Sequence changes in a nanobody against a YtkA-like protein

The target is a YtkA-like domain-containing protein from Herpetosiphon.

Target sequence: MLLAVSITACGDNQAVQVPAPVEKTVDGVTLKLTSESPLTPNTDQTWVINVSQNGQPVDNADVYLDIDMPSMPMGQNKPLAKGEGNGNYRAQGIYTMGGAWSVSVFAEFAGKEYQANFDFNVPE

Starting nanobody, numbered sequentially along the chain: DVQLQASGGGSVQAGGSLRLSCVASQNISSFTKIGWYRQVPGSQRERVALIHDDNIDYAGSVEGRFTISRDNAKNSIYLQMNNLKPEDSAVYYCRALFGEIYWGQGTQVTVSS

Predicted complex (target, then binder):
């Protein structure tokens, strides 16, 4: 005799997962953005940007992010990403509140600036 | 926070000249890099002229025609653009690096043939 027990799920796990990396390619240049922490407001965020051209890592680029909420545009917030070799650059910042955020990656090298925009939702 | 204000754009005939100005809200001698970029709609922003330390770099397409200069007392940089060509038509921006990247608002340059 199998006894069926109904269990009410309590306390939905609201742990925010680290999002998967995202990337875009423009004219043979690939900009890959990796978040290293869960997307939560008012916590330190770290991003790693990988820059490659035709499959080869690009070092010595000027790399920065533009971190903005489209619904509440703010002034300049463009932190630099520090080079770590192998096309990797690390930046830090913060999402000041939950909601829709736009993170644009910029990489400038060899006289051109490449751009990729990525949208994220930061849970409340 | 650094504010950059670019001005001096306009319309000219091919072969003409324009001078762009960019005024910073802080002492420009502190900037690691400061210079001019341009963008045509649908294209990436292109570096035109850059001052970094005591070095000046120009894009090959403007070398010999454009001259960047600075006036630290006025917290300003300038771009003298001579012998302008239709392909120089773009929105021009000044950019500075000082802990972060700072962009000025654009100024339109239109060169008609």
């Amino acid at each position: 005799m199998l006894l069926a027990v109904s269990i009410t799920a309590c306390g939905d796990n609201q742990a925010v997962q680290v999002p998967a990396p995202v990337e875009k390619t423009v004219d043979g240049v690939t900009l890959k953005l990796t978040s290293e922490s869960p997307l939560t407001p008012n916590t330190d965020q770290t991003w790693v940007i990988n820059v490659s051209q035709n499959g080869q890592p690009v070092d010595n680029a000027d790399v920065y992010l533009d971190i903005d909420m489209p619904s509440m545009p703010m002034g300049q917030n463009k932190p630099l990403a520090k080079g770590e070799g192998n096309g990797n650059y690390r930046a830090q910042g913060i999402y000041t509140m939950g909601g829709a955020w736009s993170v644009s990656v910029f990489a400038e090298f060899a006289g051109k600036e490449y751009q990729a925009n990525f949208d994220f939702n930061v849970p409340e | 926070d650094v504010q950059l204000q670019a001005s001096g754009g306009g319309s000219v005939q091919a072969g003409g000249s324009l001078r762009l100005s960019c005024v910073a809200s802080q002492n420009i001698s502190s900037f690691t890099k400061i210079g001019w970029y341009r963008q045509v709609p649908g294209s990436q922003r292109e570096r035109v002229a850059l001052i970094h330390d005591d070095n000046i770099d120009y894009a090959g397409s403007v070398e010999g025609r454009f001259t960047i200069s600075r006036d630290n007392a006025k917290n300003s940089i300038y771009l003298q653009m001579n012998n302008l060509k239709p392909e120089d038509s773009a929105v021009y921006y000044c950019r500075a690096l000082f802990g972060e990247i700072y962009w000025g608002q654009g100024t339109q340059v239109t060169v008609s043939s």

All structures and effects on binding described here are computed, not measured.

The first design puts methionine in place of Leu97 in the binder's CDR3. The parent sequence has no reliable pose, so the leucine's contacts are unknown. Computationally, this binder binds comparably to the parent sequence, which stays. The more flexible hydrophobic side chain leaves the pose unresolved.

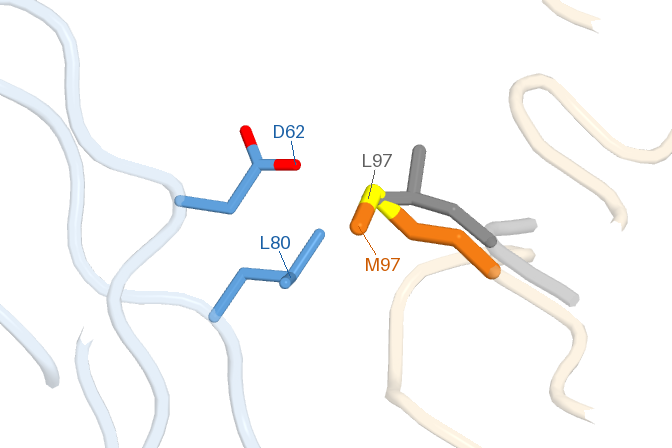
Methionine in place of Leu97 with target Asp62 and Leu80, showing the old side chain in gray, the new one in orange and target residues in blue. Here and below, any dashes link polar atoms that lie close in one sampled model; the discussion ignores those that don't recur across predictions.

The next design has histidine in place of Tyr102, a CDR3 residue with no assignable partners. With this change, the predicted association seems to deteriorate, and tyrosine stays. Neither version has a dependable pose to explain the loss.

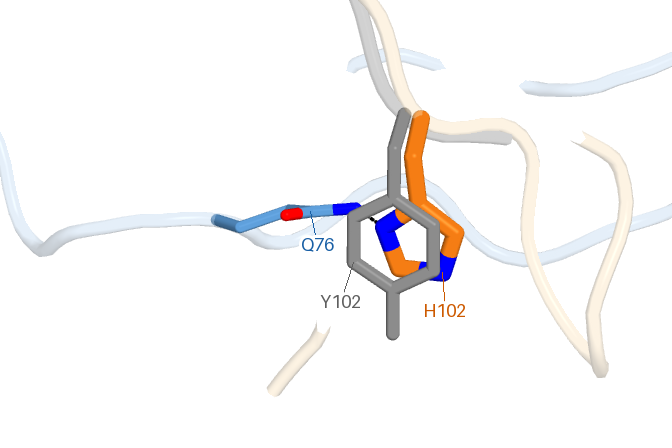
Histidine in place of Tyr102, with target Gln76.

Two CDR3 changes come together, lysine in place of Glu100 and aspartate in place of Ile101, whose contacts are likewise unknown. The pair is expected to weaken binding and is dropped. It reverses one charge and adds another at a hydrophobic position, but the pose remains uncertain and neither change can be singled out.

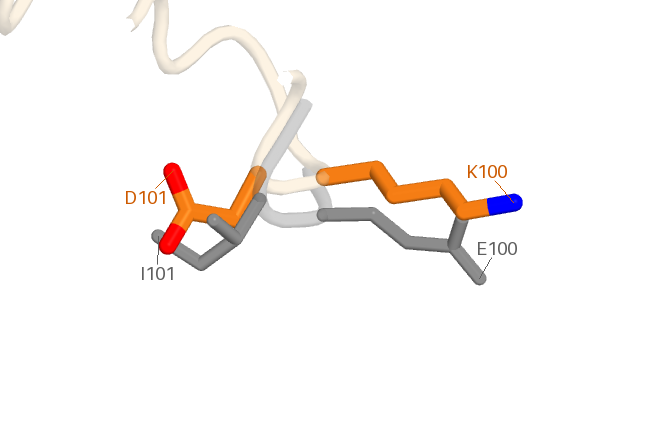
Lysine in place of Glu100 and aspartate in place of Ile101, with the old binder laid onto the new pose.

Another design combines leucine in place of Arg95 with arginine in place of Glu100, again without known contacts for either CDR3 residue. Computationally, it binds less favorably than the parent sequence, which is kept. Losing one charge or reversing the other could be responsible, but the modelled complex is too uncertain to say.

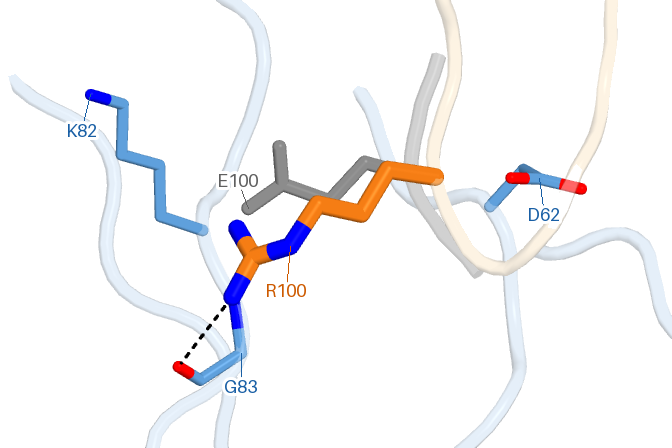
Arginine in place of Glu100 with target Asp62, Lys82 and Gly83, the old binder laid onto the new pose.

Next come arginine in place of Phe98 and glutamate in place of Gly99, CDR3 neighbors with no defined partners. With these changes, the predicted association seems to improve greatly, and this design becomes the parent sequence. A credible pose now appears, in which binder Glu99 forms a backbone-to-backbone hydrogen bond with target Leu80 and binder Arg98 only grazes that leucine. Replacing a flexible glycine may steady the loop for backbone pairing, though removing the phenylalanine could also contribute.

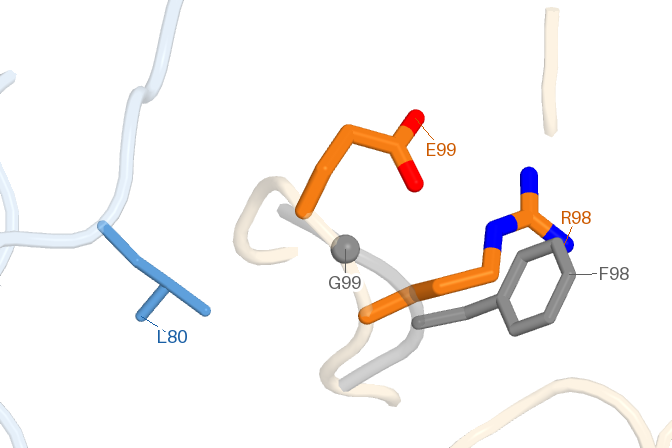
Arginine in place of Phe98 and glutamate in place of Gly99, with target Leu80.

The following design puts tryptophan in place of both Leu97 and Ile101. Binder Leu97 rests against target Asp62 and Leu80. Binder Ile101 packs against target Tyr64 and Leu80, and its backbone hydrogen-bonds to target Gln76 and to the backbone of target Lys78. The changes are expected to weaken binding sharply and are discarded. The pose becomes unreliable, perhaps because one or both indole rings are too bulky to let the backbones meet.

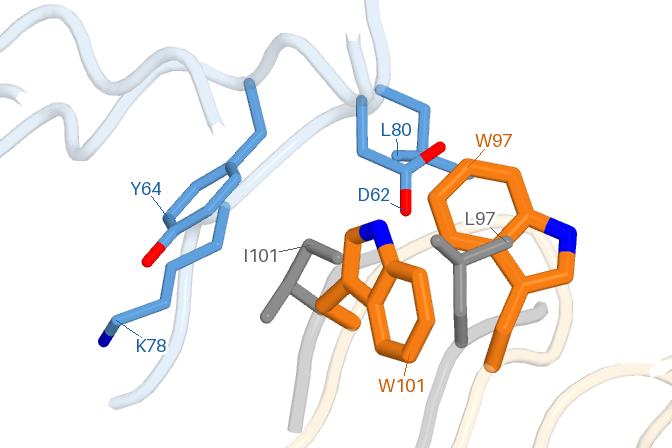
Tryptophan in place of Leu97 and Ile101, laid onto the earlier pose with target Asp62, Tyr64, Lys78 and Leu80.

Glutamate in place of Ile101 alters just the side chain lying against target Tyr64 and Leu80. Computationally, this binder binds far less favorably than the parent sequence and is set aside. It has no settled pose, plausibly because burying a carboxylate against aromatic and aliphatic surfaces is costly.

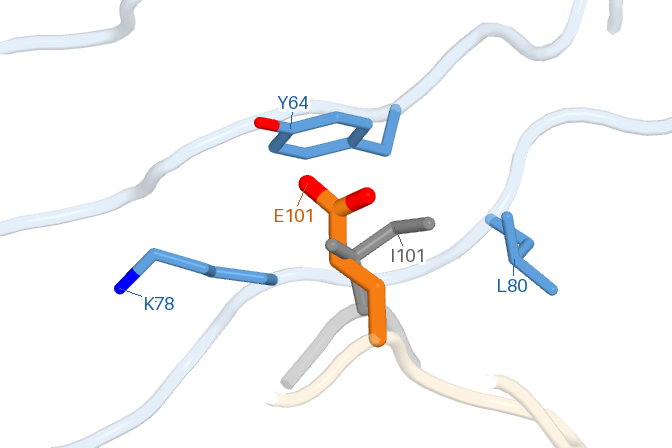
Glutamate in place of Ile101, laid onto the earlier pose with target Tyr64, Lys78 and Leu80.

Valine in place of Ile101 shortens that same side chain by one carbon. With valine, the modelled association seems to improve, and this becomes the parent sequence. Binder Val101 keeps the packing against target Tyr64 and the backbone bond with target Lys78, but gives up the contacts with target Leu80 and Gln76. The contacts alone do not explain the gain, although a smaller branched hydrophobe may fit more easily beside the paired backbones.

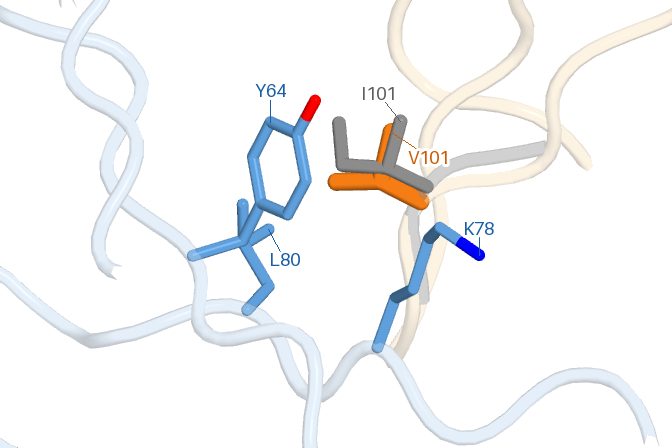
Valine in place of Ile101, with target Tyr64, Lys78 and Leu80.

The next change is valine in place of Glu99, whose backbone bonds to target Leu80. It is expected to weaken binding, so glutamate stays. The backbone bond survives, while binder Val101 gains contact with target Leu80 and binder Leu97 loses contact with target Asp62. This suggests that the loop shifts to a less favorable seat.

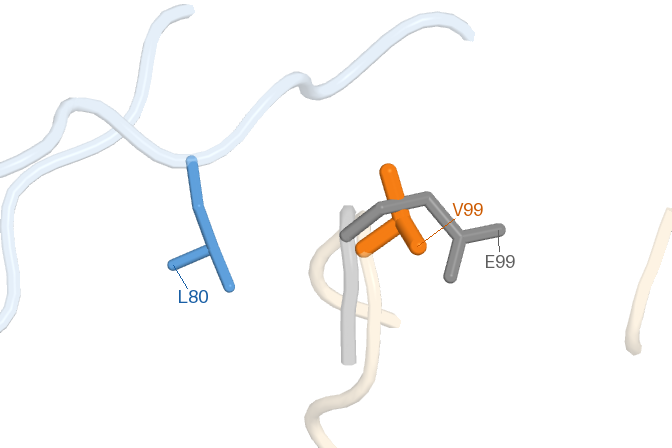
Valine in place of Glu99, with target Leu80.

Tyrosine in place of Glu100 changes the CDR3 residue lying along target Lys78 and Pro79. Computationally, this binder binds more favorably than the parent sequence and replaces it. Binder Tyr100 touches the same target loop residues. Its ring probably covers the proline and the lysine's hydrocarbon stem better than glutamate does.

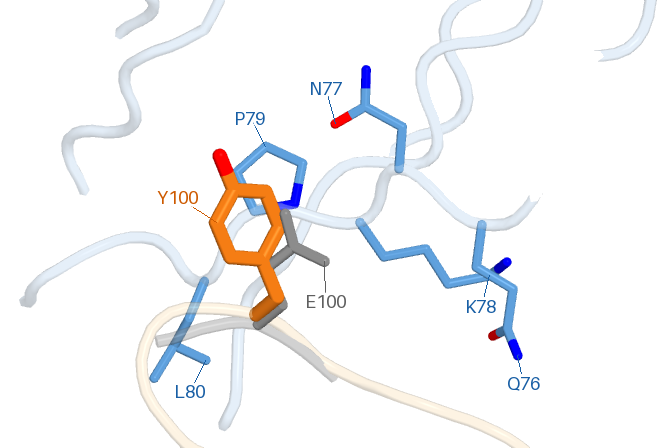
Tyrosine in place of Glu100, with target Gln76, Asn77, Lys78, Pro79 and Leu80.

One design pairs glutamate in place of Leu97, which touches target Asp62 and Leu80, with arginine in place of Glu99, the backbone partner of target Leu80. With both, the predicted association seems to deteriorate greatly, and neither is kept. Binder Arg99 retains the backbone bond, and binder Glu97 still touches target Leu80 but brings its negative charge close to target Asp62. Packing is also lost between binder Lys33 and target Asp62, and between binder Arg47 and target Gly111. Repulsion between the carboxylates is a likely cause, though the new arginine may share responsibility.

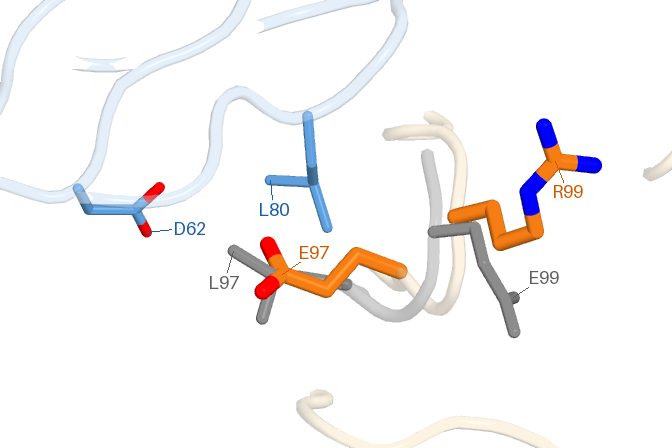
Glutamate in place of Leu97 and arginine in place of Glu99, with target Asp62 and Leu80.

Asparagine in place of Lys33 comes with isoleucine in place of Tyr100. Binder Lys33, in CDR1, packs against target Asp62 and forms a salt bridge with it, while the tyrosine covers target Lys78 and Pro79. The pair is expected to weaken binding severely and is dropped. No trustworthy pose remains. Neutral asparagine cannot form the salt bridge and isoleucine lacks a broad ring, so either loss may matter.

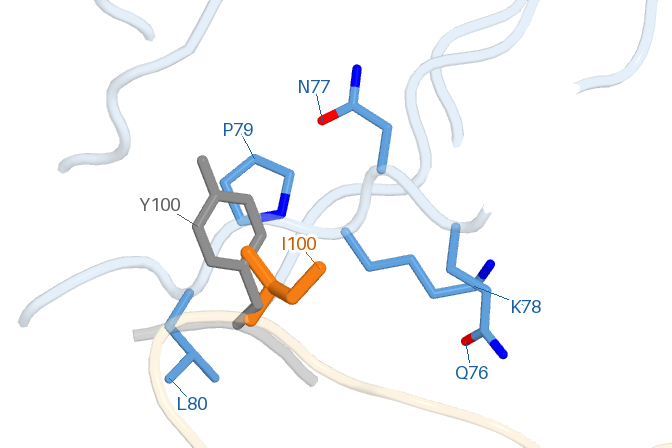
Isoleucine in place of Tyr100, with target Gln76, Asn77, Lys78, Pro79 and Leu80.

The next design has tryptophan in place of Arg98, which brushes target Leu80, and leucine in place of Val101, which contacts target Tyr64 and Lys78. Computationally, it binds far less favorably than the parent sequence, which stands. Its placement on the target is uncertain. A large aromatic residue may disturb the loop, or leucine's different branching may fit poorly against target Tyr64.

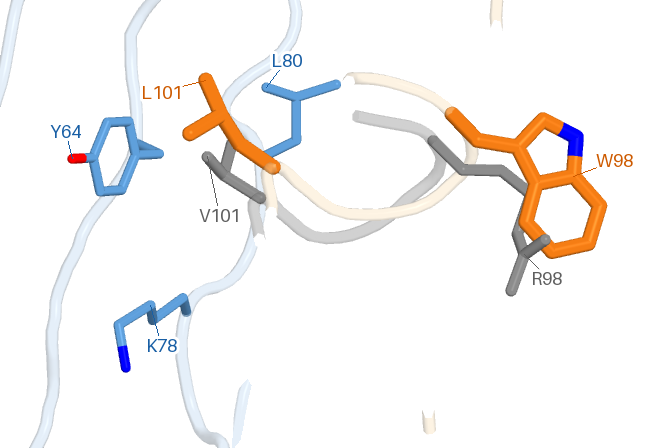
Tryptophan in place of Arg98 and leucine in place of Val101, with target Tyr64, Lys78 and Leu80.

In CDR2, threonine in place of Asn55 alters a residue with no persistent target contact. With threonine, the predicted association seems to hold, and the parent sequence stays. The new residue also finds no lasting partner, presumably because it lies outside the interface.

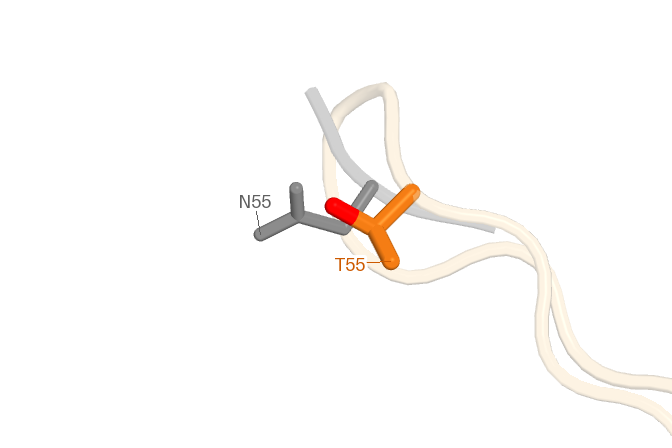
Threonine in place of Asn55 in the binder.

Glycine in place of Asp53 removes a CDR2 charge that makes no consistent contact with the target. This is expected to leave binding about as it is, and the change is not adopted. Glycine does not engage the target either, suggesting that this side chain contributes little.

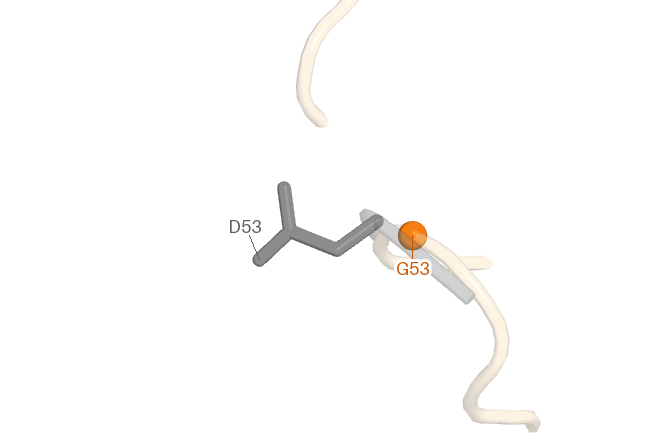
Glycine in place of Asp53 in the binder.

Glycine in place of Arg98 strips the side chain from a CDR3 residue that only skims target Leu80. Computationally, this binder binds comparably to the parent sequence, so arginine stays. Glycine makes similarly marginal contact. The earlier gain at binder positions 98 and 99 therefore probably owes more to losing phenylalanine or introducing glutamate than to arginine itself.

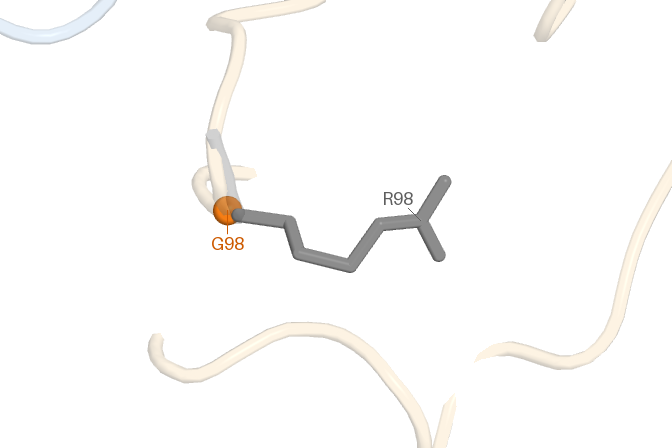
Glycine in place of Arg98 in the binder.

The best design overall carries arginine in place of Phe98, glutamate in place of Gly99, tyrosine in place of Glu100 and valine in place of Ile101. It has a confidently modelled interface and is predicted to bind far better than the starting nanobody.

Final sequence: DVQLQASGGGSVQAGGSLRLSCVASQNISSFTKIGWYRQVPGSQRERVALIHDDNIDYAGSVEGRFTISRDNAKNSIYLQMNNLKPEDSAVYYCRALREYVYWGQGTQVTVSS

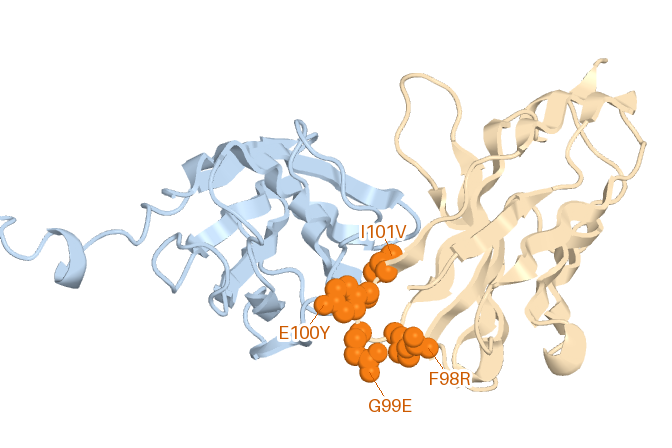
The whole final complex, with the target pale blue, the binder pale orange and side chains that differ from the start as orange spheres.

Against this target, the predictions favor a CDR3 that pairs its backbone with a target loop, joining binder positions 99 and 101 to target Leu80 and Lys78, respectively. Along the binder, they favor leucine at 97, glutamate over valine at 99, tyrosine at 100 to cover target Lys78 and Pro79, and a compact valine at 101 against target Tyr64.

The favored model also meets the target's acidic strand residues with positive side chains, although none of these is tested alone. Salt bridges join binder Lys33 and Arg95 to target Asp62, binder Arg47 and Arg95 to target Glu108, and binder Arg45 to target Glu113. The binder's framework adds hydrogen bonds from Tyr37, Gln44 and Trp103 to target Glu108, Asp27 and Tyr64, respectively, along with backbone pairing to target Gly111 and Glu113.

The predictions argue against a negative charge at binder position 101. Less certainly, since these changes come in pairs, they disfavor an acid at 97, bulkier residues at 97 and 101, large aromatics at 98 and loss of the positive charge at 33 or 95. Binder positions 53 and 55 appear tolerant, and 98 seems to need no side chain.